Substitutions in a minibinder against a bacterial AraC family regulator

The target is a bacterial AraC family transcriptional regulator.

Target sequence: MIESIEDLRHWFAASGVADLVDSCMGPLPRSKAAFGRWSDDQPDHAIRTVSPHPGSYRLSLMLEPLEARIWVDRRPVWGGMIPAHRFRICPPSEQGQWSRLSSCDIVNIFIPIELVDQLALLRGDLPTPTPTLGAQTFVQDRMVVDLVHKMLDAQSMAGALAREACDGLMTTLVCYLLEHHSKPADQIQLSGLAGVRLRRVLKYIAESSAESLPNAELAEMCGMSEAHFSREFRRAVGLPPHQYMMKQRLERACAALLSDDARIVDIAGQCGFADASHFSRAFSNQYGMSPTTFRHQRRAHN

Starting binder sequence: NEVVDFLKKYRGSDDDIEYIEAQLAYLENRGITDAEEQFEISEKFEEVLEEADDEEELEELAEELAEELD

Predicted starting complex, target first:
């Protein structure tokens, strides 16, 4: 989780590029997003694992052409030249590998899942599963490029205005990404033998009201080791199993809050939370408001 | 056969870096050094691994791929 500027700097350091960072900023005041720009005029042919960024999507934008090899869970994603001003969106739990074969100038943007979910509520997408951000490999989109450049420009503003300006641009960017670069949850592609097994797990999760299901139990249902199961689940779903289960439980809670007058404590129990206090904190962390405020606000809009 | 032996060795491996390095070394030893060409061939390796239901089918698909590489 990137909860401080030190966490952001640590991500770059763990990625081996700390001395190459030109600028970074975040977490931003309202969005809690963070971003940084780094560059190198030399290639680095070593194959490196991409540092994990749990709880956030990572958007990577190439400000100049980049020759690279990229893998996700050892599957090839890209090989060769990436034109300037292309970007890719990496899900929070992606296990990636890459090597850069040329100079580079890259912006990394870390977008909290909570921000995406909060903004998705504004579209009225509930009680359906909230969408996930995603882009095919190295897409060109002028609006995304323009917004990223404006955020880079805004960093040079005087005083505290830079953070507020970047935050407004970040929110605009995420709204745009939700509209143009997202997948509905029901478009999760499950194919082949692994897809059949994962479909069973997804159905089991959807039918369960348990507070949590151990990864070992889910992996056994698929005939996989826990490590293998976790990789296949992340690849197919875009989230680790426990994050997916929490998101599903909270989405069901949203539906219950709107459709009946059950007490908050009863809804928390139905969704597998040990108590209403834990539920309210989890809900607020995910959606930016308390369950009570959510119910009141959404019913007032009707 | 070399493709067959490689794919059988790494079908069950869970060391992603070791697999990637071994695959690139294999391709480079055959004179395939261009990053785009390596990507295209790596995709074919993954297609064989995904499509094969058992070891016999893996061998058949891998032999077809080996012929394409020559």
């Amino acid at each position: 989780m990137i909860e401080s500027i030190e966490d952001l700097r640590h991500w770059f350091a763990a990625s081996g590029v700390a001395d190459l960072v030109d600028s970074c900023m975040g977490p931003l005041p309202r969005s809690k997003a963070a971003f940084g720009r780094w560059s190198d005029d030399q290639p680095d042919h070593a194959i490196r694992t991409v540092s994990p960024h749990p709880g956030s999507y990572r958007l990577s934008l190439m400000l100049e052409p980049l020759e690279a090899r990229i893998w996700v869970d050892r599957r090839p994603v890209w090989g060769g030249m990436i034109p300037a001003h292309r970007f890719r969106i990496c899900p929070p739990s992606e296990q990636g590998q890459w090597s850069r074969l040329s100079s580079c100038d890259i912006v990394n943007i870390f977008i909290p899942i909570e921000l995406v979910d909060q903004l998705a509520l504004l579209r009225g997408d509930l009680p359906t599963p909230t969408p996930t951000l995603g882009a095919q490999t190295f897409v060109q989109d002028r609006m995304v490029v323009d917004l990223v450049h404006k955020m880079l420009d805004a960093q040079s503003m005087a005083g505290a205005l830079a953070r507020e300006a970047c935050d407004g641009l970040m929110t605009t960017l995420v709204c745009y990404l939700l509209e143009h670069h997202s997948k509905p949850a029901d478009q999760i592609q499950l194919s082949g033998l692994a897809g059949v097994r994962l479909r069973r797990v997804l159905k089991y999760i959807a039918e369960s009201s348990a507070e949590s299901l151990p990864n070992a139990e889910l992996a056994e249902m698929c005939g996989m080791s826990e490590a293998h199961f976790s990789r296949e689940f992340r690849r197919a779903v875009g989230l680790p199993p426990h994050q997916y289960m929490m998101k599903q439980r909270l989405e069901r809670a949203c539906a219950a809050l709107l459709s009946d007058d059950a007490r908050i404590v009863d809804i928390a129990g139905q969704c597998g939370f040990a108590d209403a206090s834990h539920f309210s904190r989890a809900f607020s962390n995910q959606y930016g408001m308390s369950p009570t405020t959510f119910r009141h606000q959404r019913r007032a809009h009707n | 056969n070399e493709v067959v032996d490689f794919l059988k060795k790494y079908r069950g491996s869970d060391d992603d870096i070791e697999y990637i390095e071994a695959q690139l070394a294999y391709l480079e030893n055959r004179g395939i050094t261009d990053a785009e060409e390596q990507f295209e061939i790596s995709e074919k390796f993954e297609e064989v691994l995904e499509e094969a239901d058992d070891e016999e089918e893996l061998e058949e698909l891998a032999e077809e791929l080996a012929e394409e590489l020559d």

All structures and outcomes here are computed predictions, and none has been tested by experiment.

The first mutant is Gly12→Asn + Ser13→Ala, in a binder loop where Gly12 has no stable partner and Ser13 makes a backbone hydrogen bond to target Arg74. After these substitutions the binder is predicted to bind tighter, and it becomes the incumbent, the design on which further mutants are built and judged. Ala13 keeps the hydrogen bond, Asn12 finds no partner, and binder Ala35 replaces Leu24 against target Arg69. The contacts offer no clear explanation.

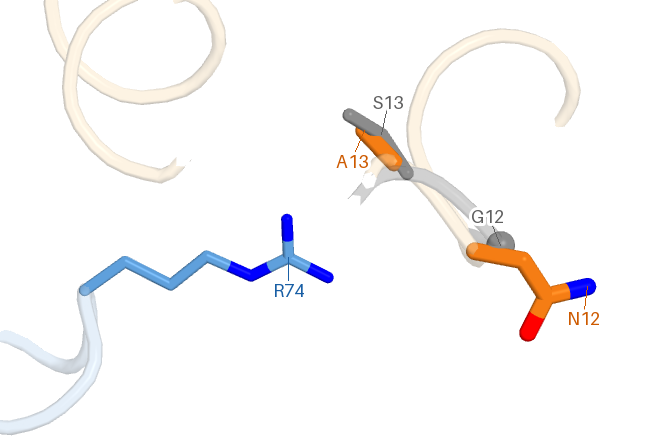
Gly12→Asn + Ser13→Ala, with old side chains in gray, new ones in orange and target Arg74 in blue. In every panel, a dashed line is a polar contact in that particular model; the text counts only contacts that most of the models share.

In Asp14→Leu + Phe39→Ile, the outgoing aspartate grazes target Arg74, while the phenylalanine, on helix 3, lies along the target strand from Pro76 to Gly79. This mutant is modelled as a compromised binder and is dropped. Leu14 has no lasting contact, Ile39 reaches only Pro76 and Val77, and the binder shifts. A short branched side chain probably cannot cover the strand as the ring does.

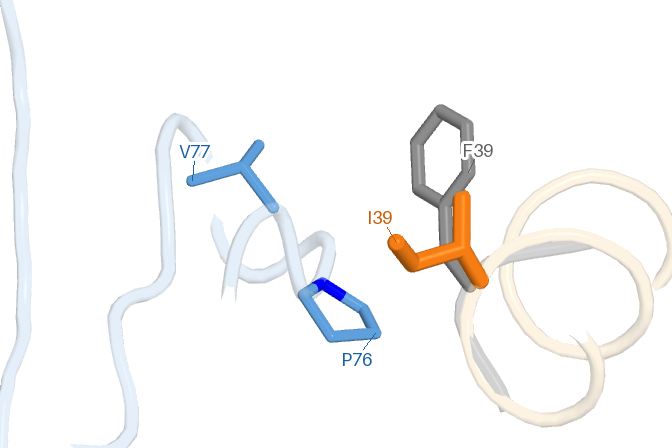
Phe39→Ile beside target Pro76 and Val77.

Tyr19→Asp + Glu50→Gln replaces a ring resting on target Arg74 and an acid paired with target Arg75. Against the incumbent, the prediction is worse. Asp19 forms a salt bridge with Arg74, but Gln50 hardly reaches Arg75. The new ion pair apparently does not repay the loss of the old pair and the aromatic surface.

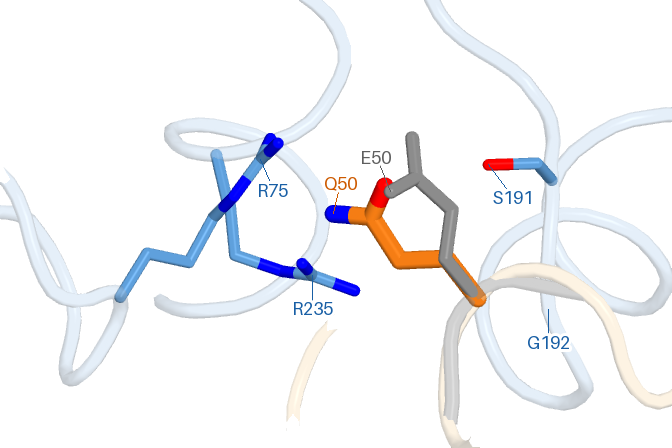
Glu50→Gln with target Arg75, Ser191, Gly192 and Arg235.

Asp16→Asn + Tyr19→Gln alters two helix 2 residues that lie against target Arg74; Asp16 also forms a salt bridge with it, close to the like charge of target Asp73. With these amides in the binder, predicted affinity falls. Both hydrogen-bond to Arg74, but neutral amides may hold a guanidinium group less well than a carboxylate and a ring do.

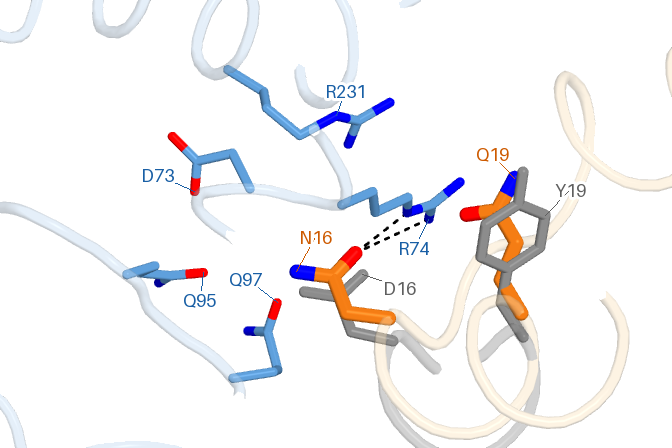
Asp16→Asn + Tyr19→Gln near target Asp73, Arg74 and Gln97.

Ala35→His + Glu36→Ile changes an alanine set against target Arg69 and a glutamate that skims target Gly79 and Gly80. Under this pair, computed binding is far worse. His35 touches target Arg69 and Leu101, Ile36 stays peripheral, and binder Glu46 leaves target Pro76 and pairs with Arg74. Position 35 may have too little room for a ring, although the two substitutions cannot be separated.

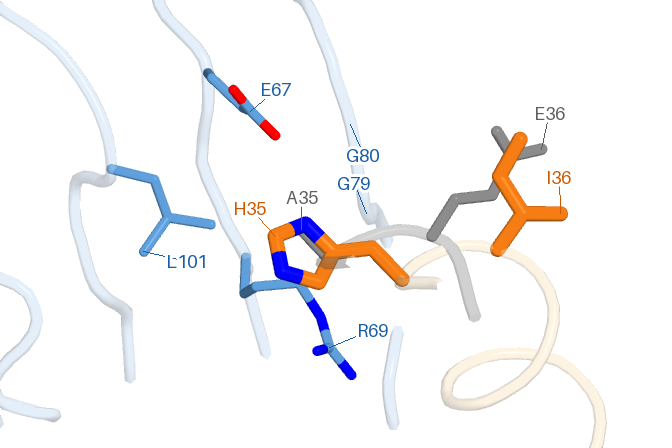
Ala35→His + Glu36→Ile among target Glu67, Arg69, Gly79, Gly80 and Leu101.

Ile20→Ala + Glu50→Lys shortens a side chain nestled among target Ile47, Trp71, Arg74 and Gln97, and reverses the charge facing target Arg75. After the change, the binder is expected to bind more loosely. Ala20 retains only Ile47 and Trp71, while Lys50 loses the salt bridge and brushes target Ser191 and Gly192. Reduced nonpolar contact and the broken ion pair could both contribute.

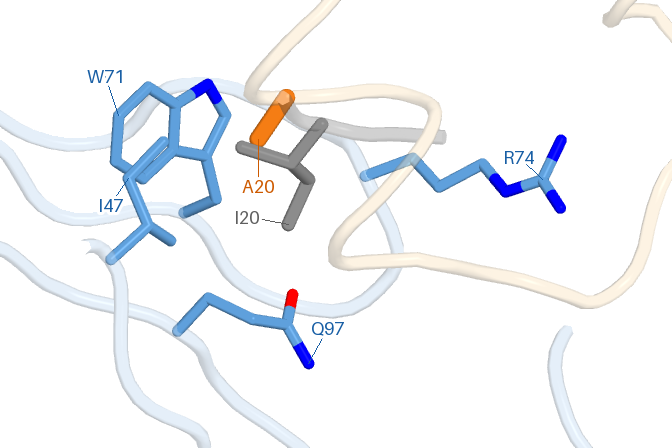
Ile20→Ala with target Ile47, Trp71, Arg74 and Gln97.

Asp16→Gly + Ile20→Ala combines the same truncation with removal of the acid paired with target Arg74. The mutant behaves in prediction as a weaker binder. Gly16 makes only glancing contact, and Ala20 again loses target Arg74 and Gln97. Helix 2 probably gives up too much of its grip, despite a new hydrogen bond from binder Gln23 to target Trp71.

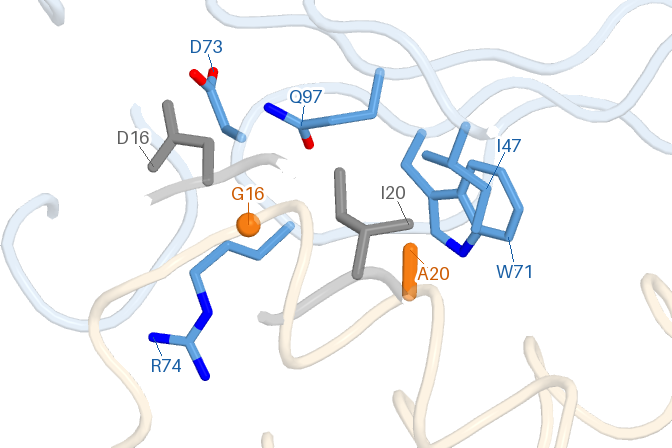
Asp16→Gly + Ile20→Ala with target Ile47, Trp71, Asp73, Arg74 and Gln97.

Ile20→Ala + Glu46→Ala also trims a glutamate that leans on target Arg75 and Pro76 and forms a salt bridge with the arginine. Compared with the incumbent, the computed result is about equivalent, so the incumbent stays. Ala20 keeps target Ile47 and Trp71, and Ala46 scarcely meets the strand. Either both truncations cost little, or a benefit at position 46 offsets a loss at 20.

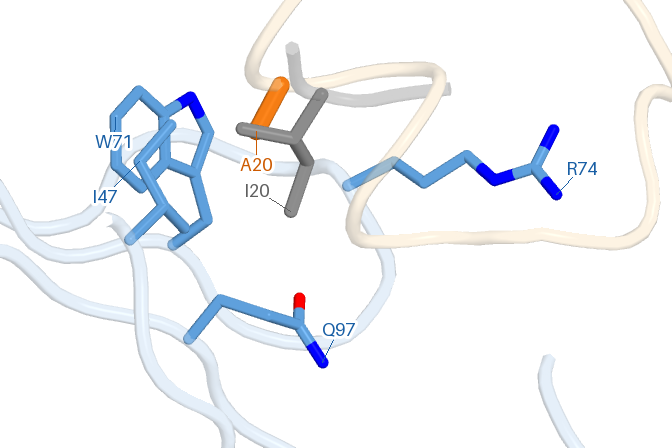
Ile20→Ala facing target Ile47, Trp71, Arg74 and Gln97.

Glu51→Ser + Asp53→Glu concerns the end of helix 3 and the following loop, where both residues brush target Leu193 and Asp53 also grazes Arg197. When these enter the binder, predicted affinity holds, and the incumbent is retained. Neither new residue has a stable contact, which suggests that this edge contributes little.

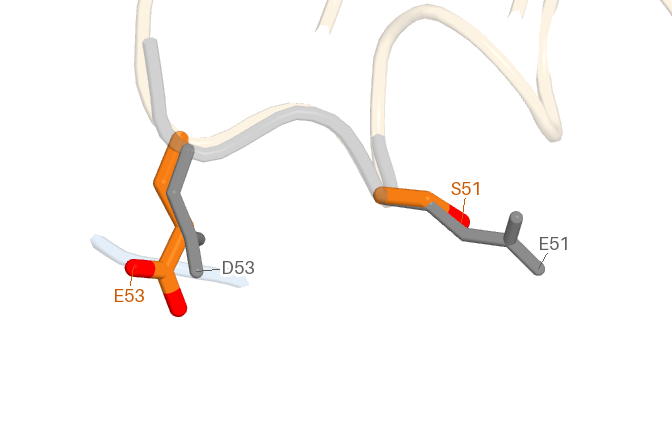
Glu51→Ser + Asp53→Glu, with no target residue near enough to be drawn.

Asn12→Met + Ile20→Glu changes a loop residue with no steady partner and the isoleucine seated against target Ile47, Trp71, Arg74 and Gln97. Under these substitutions, modelled binding is much worse. Glu20 keeps only Trp71 and Gln97, and the binder moves on the target. The likely cost is stripping water from a carboxylate beside nonpolar side chains, though Met12 may share the blame.

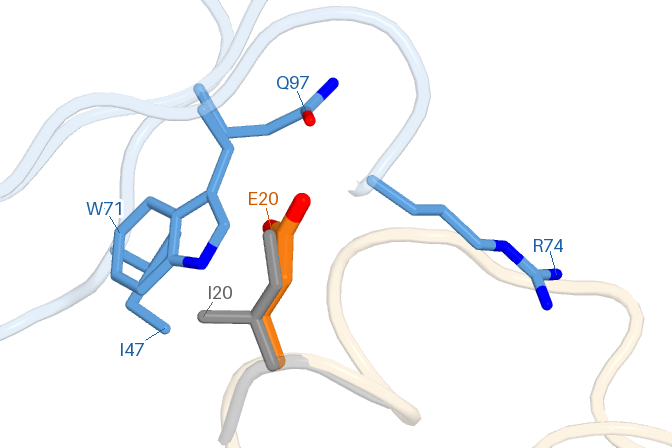
Ile20→Glu amid target Ile47, Trp71, Arg74 and Gln97.

Glu21→Trp + Glu36→Phe puts aromatic rings in place of acids that lightly touch the target, the first at Ile47 and the second at Gly79 and Gly80. After this exchange the binder is predicted to bind more loosely. Trp21 settles against Ile47, while Phe36 remains marginal. The contacts do not account for the loss, but a ring left largely unburied would be expected to earn little.

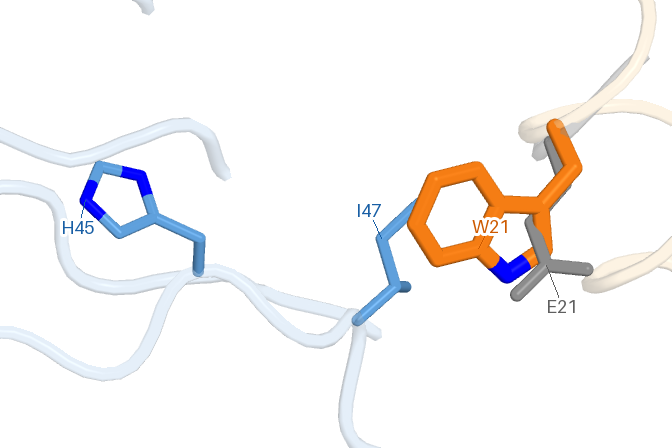
Glu21→Trp beside target His45 and Ile47.

Ala13→Ser + Glu36→Lys restores serine where the backbone bonds to target Arg74 and reverses the charge near target Gly79 and Gly80. The mutant is modelled as an improved binder and becomes the incumbent. The binder shifts, yet both positions keep their previous contacts. A longer-range electrostatic effect of Lys36 is conceivable, but neither substitution is tested alone.

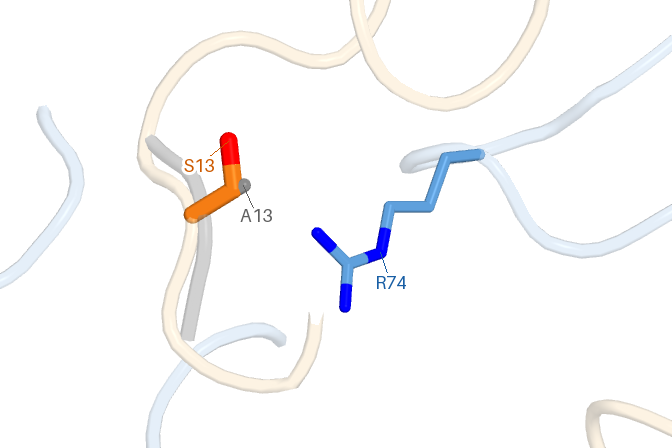
Ala13→Ser next to target Arg74.

Asp16→Val + Ala35→Glu removes an acid lying against target Arg74 and adds one where alanine now loosely borders target Glu67, Arg69, Gly79, Gly80 and Leu101. Relative to the new incumbent, the prediction is far worse. Val16 contacts target Arg74 and Gln97, and Glu35 hydrogen-bonds to the Gly79 backbone. However, the binder shifts, its Ser13 loses the bond to Arg74, and its Glu28 loses a salt bridge with Arg69. Accommodating the longer side chain at 35 may displace these contacts.

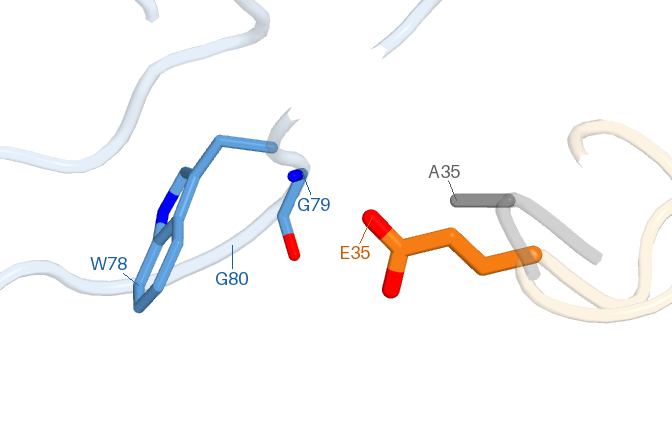
Ala35→Glu with target Trp78, Gly79 and Gly80.

Ser13→Asp + Lys36→Leu replaces the serine bonded through its backbone to target Arg74 and the lysine skirting target Gly79 and Gly80. With these in place, computed affinity drops. Both contacts persist, but the binder repositions, its Asp14 meeting target Ala227 and its Ile17 leaving target Ile47. The cause is unclear, though Leu36, like isoleucine and phenylalanine there, finds no close nonpolar partner.

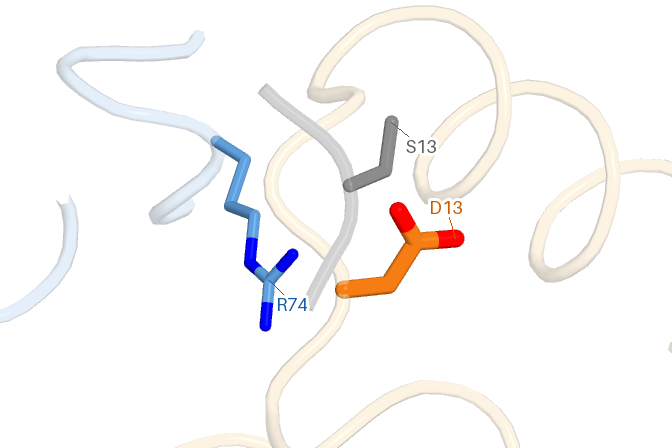
Ser13→Asp beside target Arg74.

Ile17→Leu + Glu46→Ala changes an isoleucine touching target Ile47 and Gln97 and the glutamate lying over target Arg75 and Pro76. Under this pair, predicted binding is better, and the mutant becomes the incumbent. Leu17 keeps only Ile47 and Ala46 makes little contact, but the binder resettles, and its Asp16 now touches target Asp73 and forms a salt bridge with target Arg231. The gain may come from this new seating. A benefit from Ala46 would also fit its earlier neutral pairing with Ala20, without proving it.

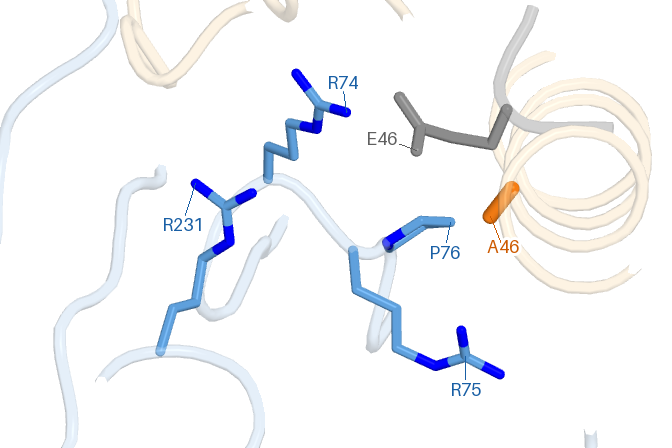
Glu46→Ala with target Arg74, Arg75, Pro76 and Arg231.

Glu28→Met + Ala35→Ser alters two neighbours of target Arg69, one forming a salt bridge and the other resting against it. After these substitutions the binder is expected to bind less tightly, and the incumbent stands. Met28 only grazes the arginine, while Ser35 hydrogen-bonds to target Glu67 and the Gly80 backbone. Those bonds must compete with water and probably do not replace the hold on Arg69.

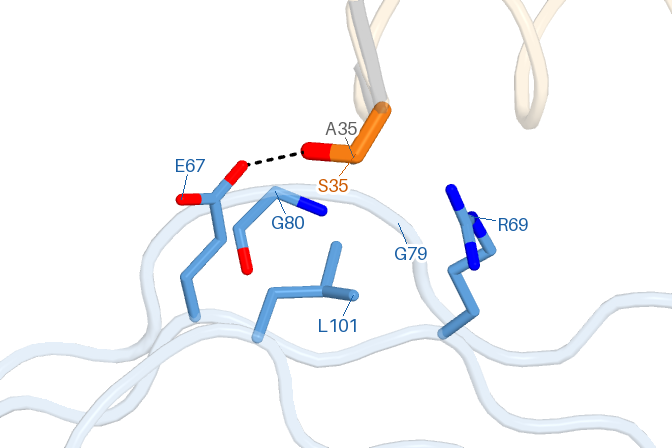
Ala35→Ser among target Glu67, Arg69, Gly79, Gly80 and Leu101.

Ile20→Gln + Lys36→His exchanges the isoleucine that spans target Ile47, Trp71, Arg74 and Gln97, and the lysine at the fringe of target Gly79 and Gly80. The mutant is computed to be a poorer binder and is not kept. Gln20 hydrogen-bonds to Trp71 but loses the other partners, and His36 bonds to the Gly79 backbone. As with glutamate, a polar group seems ill suited to position 20.

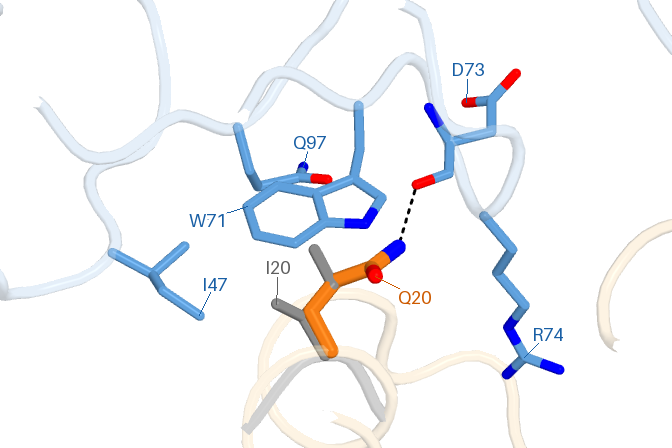
Ile20→Gln with target Ile47, Trp71, Asp73, Arg74 and Gln97.

The best design is therefore the incumbent produced by Ile17→Leu + Glu46→Ala. It differs from the start by Gly12→Asn + Ile17→Leu + Glu36→Lys + Glu46→Ala, position 13 having returned to serine. It is predicted to bind far better than the starting design, and its interface is modelled with confidence.

Final binder sequence: NEVVDFLKKYRNSDDDLEYIEAQLAYLENRGITDAKEQFEISEKFAEVLEEADDEEELEELAEELAEELD

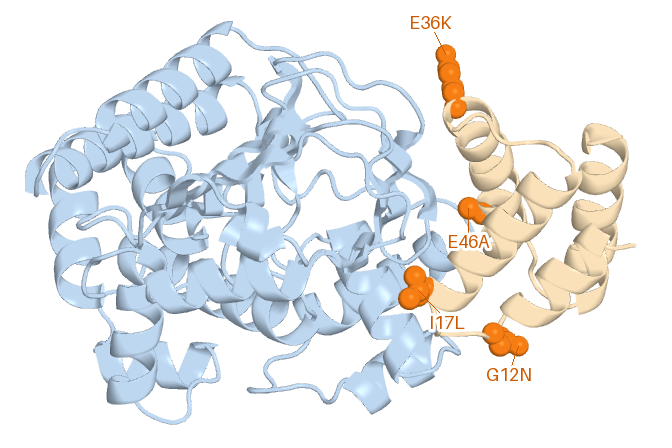
The final complex, with the target in pale blue, the binder in pale orange and side chains that differ from the start as orange spheres.

The predictions favor a binder that covers two nonpolar patches and engages the surrounding arginines. On helix 2, aliphatic Leu17, Ile20 and Leu24 together cover target Ile47 and Trp71. On helix 3, aromatic Phe39 spans the target strand from Pro76 to Gly79, with binder Ser42 and Glu43 also against Pro76. Target Arg74 is held by backbone hydrogen bonds from binder Tyr10 and Ser13 and by the side chains of Asp16 and Tyr19. Acids suit binder positions 14 and 16 opposite target Arg231, 28 opposite Arg69, and 50 opposite Arg75. The binder's Gln38 and small Ala35 complete the hold on Arg69, while Lys36 and Ala46 accompany gains despite making little contact.

The predictions disfavor polar or charged residues at binder position 20, anything larger than alanine at 35, nonpolar residues at 36, and loss of the rings at 19 and 39 or the acids at 16, 28 and 50. Because every mutant carries two substitutions, these preferences are inferences, firmest where different pairings agree. Several mutants add hydrogen bonds and still lose predicted affinity, so a new contact is best judged together with those it displaces.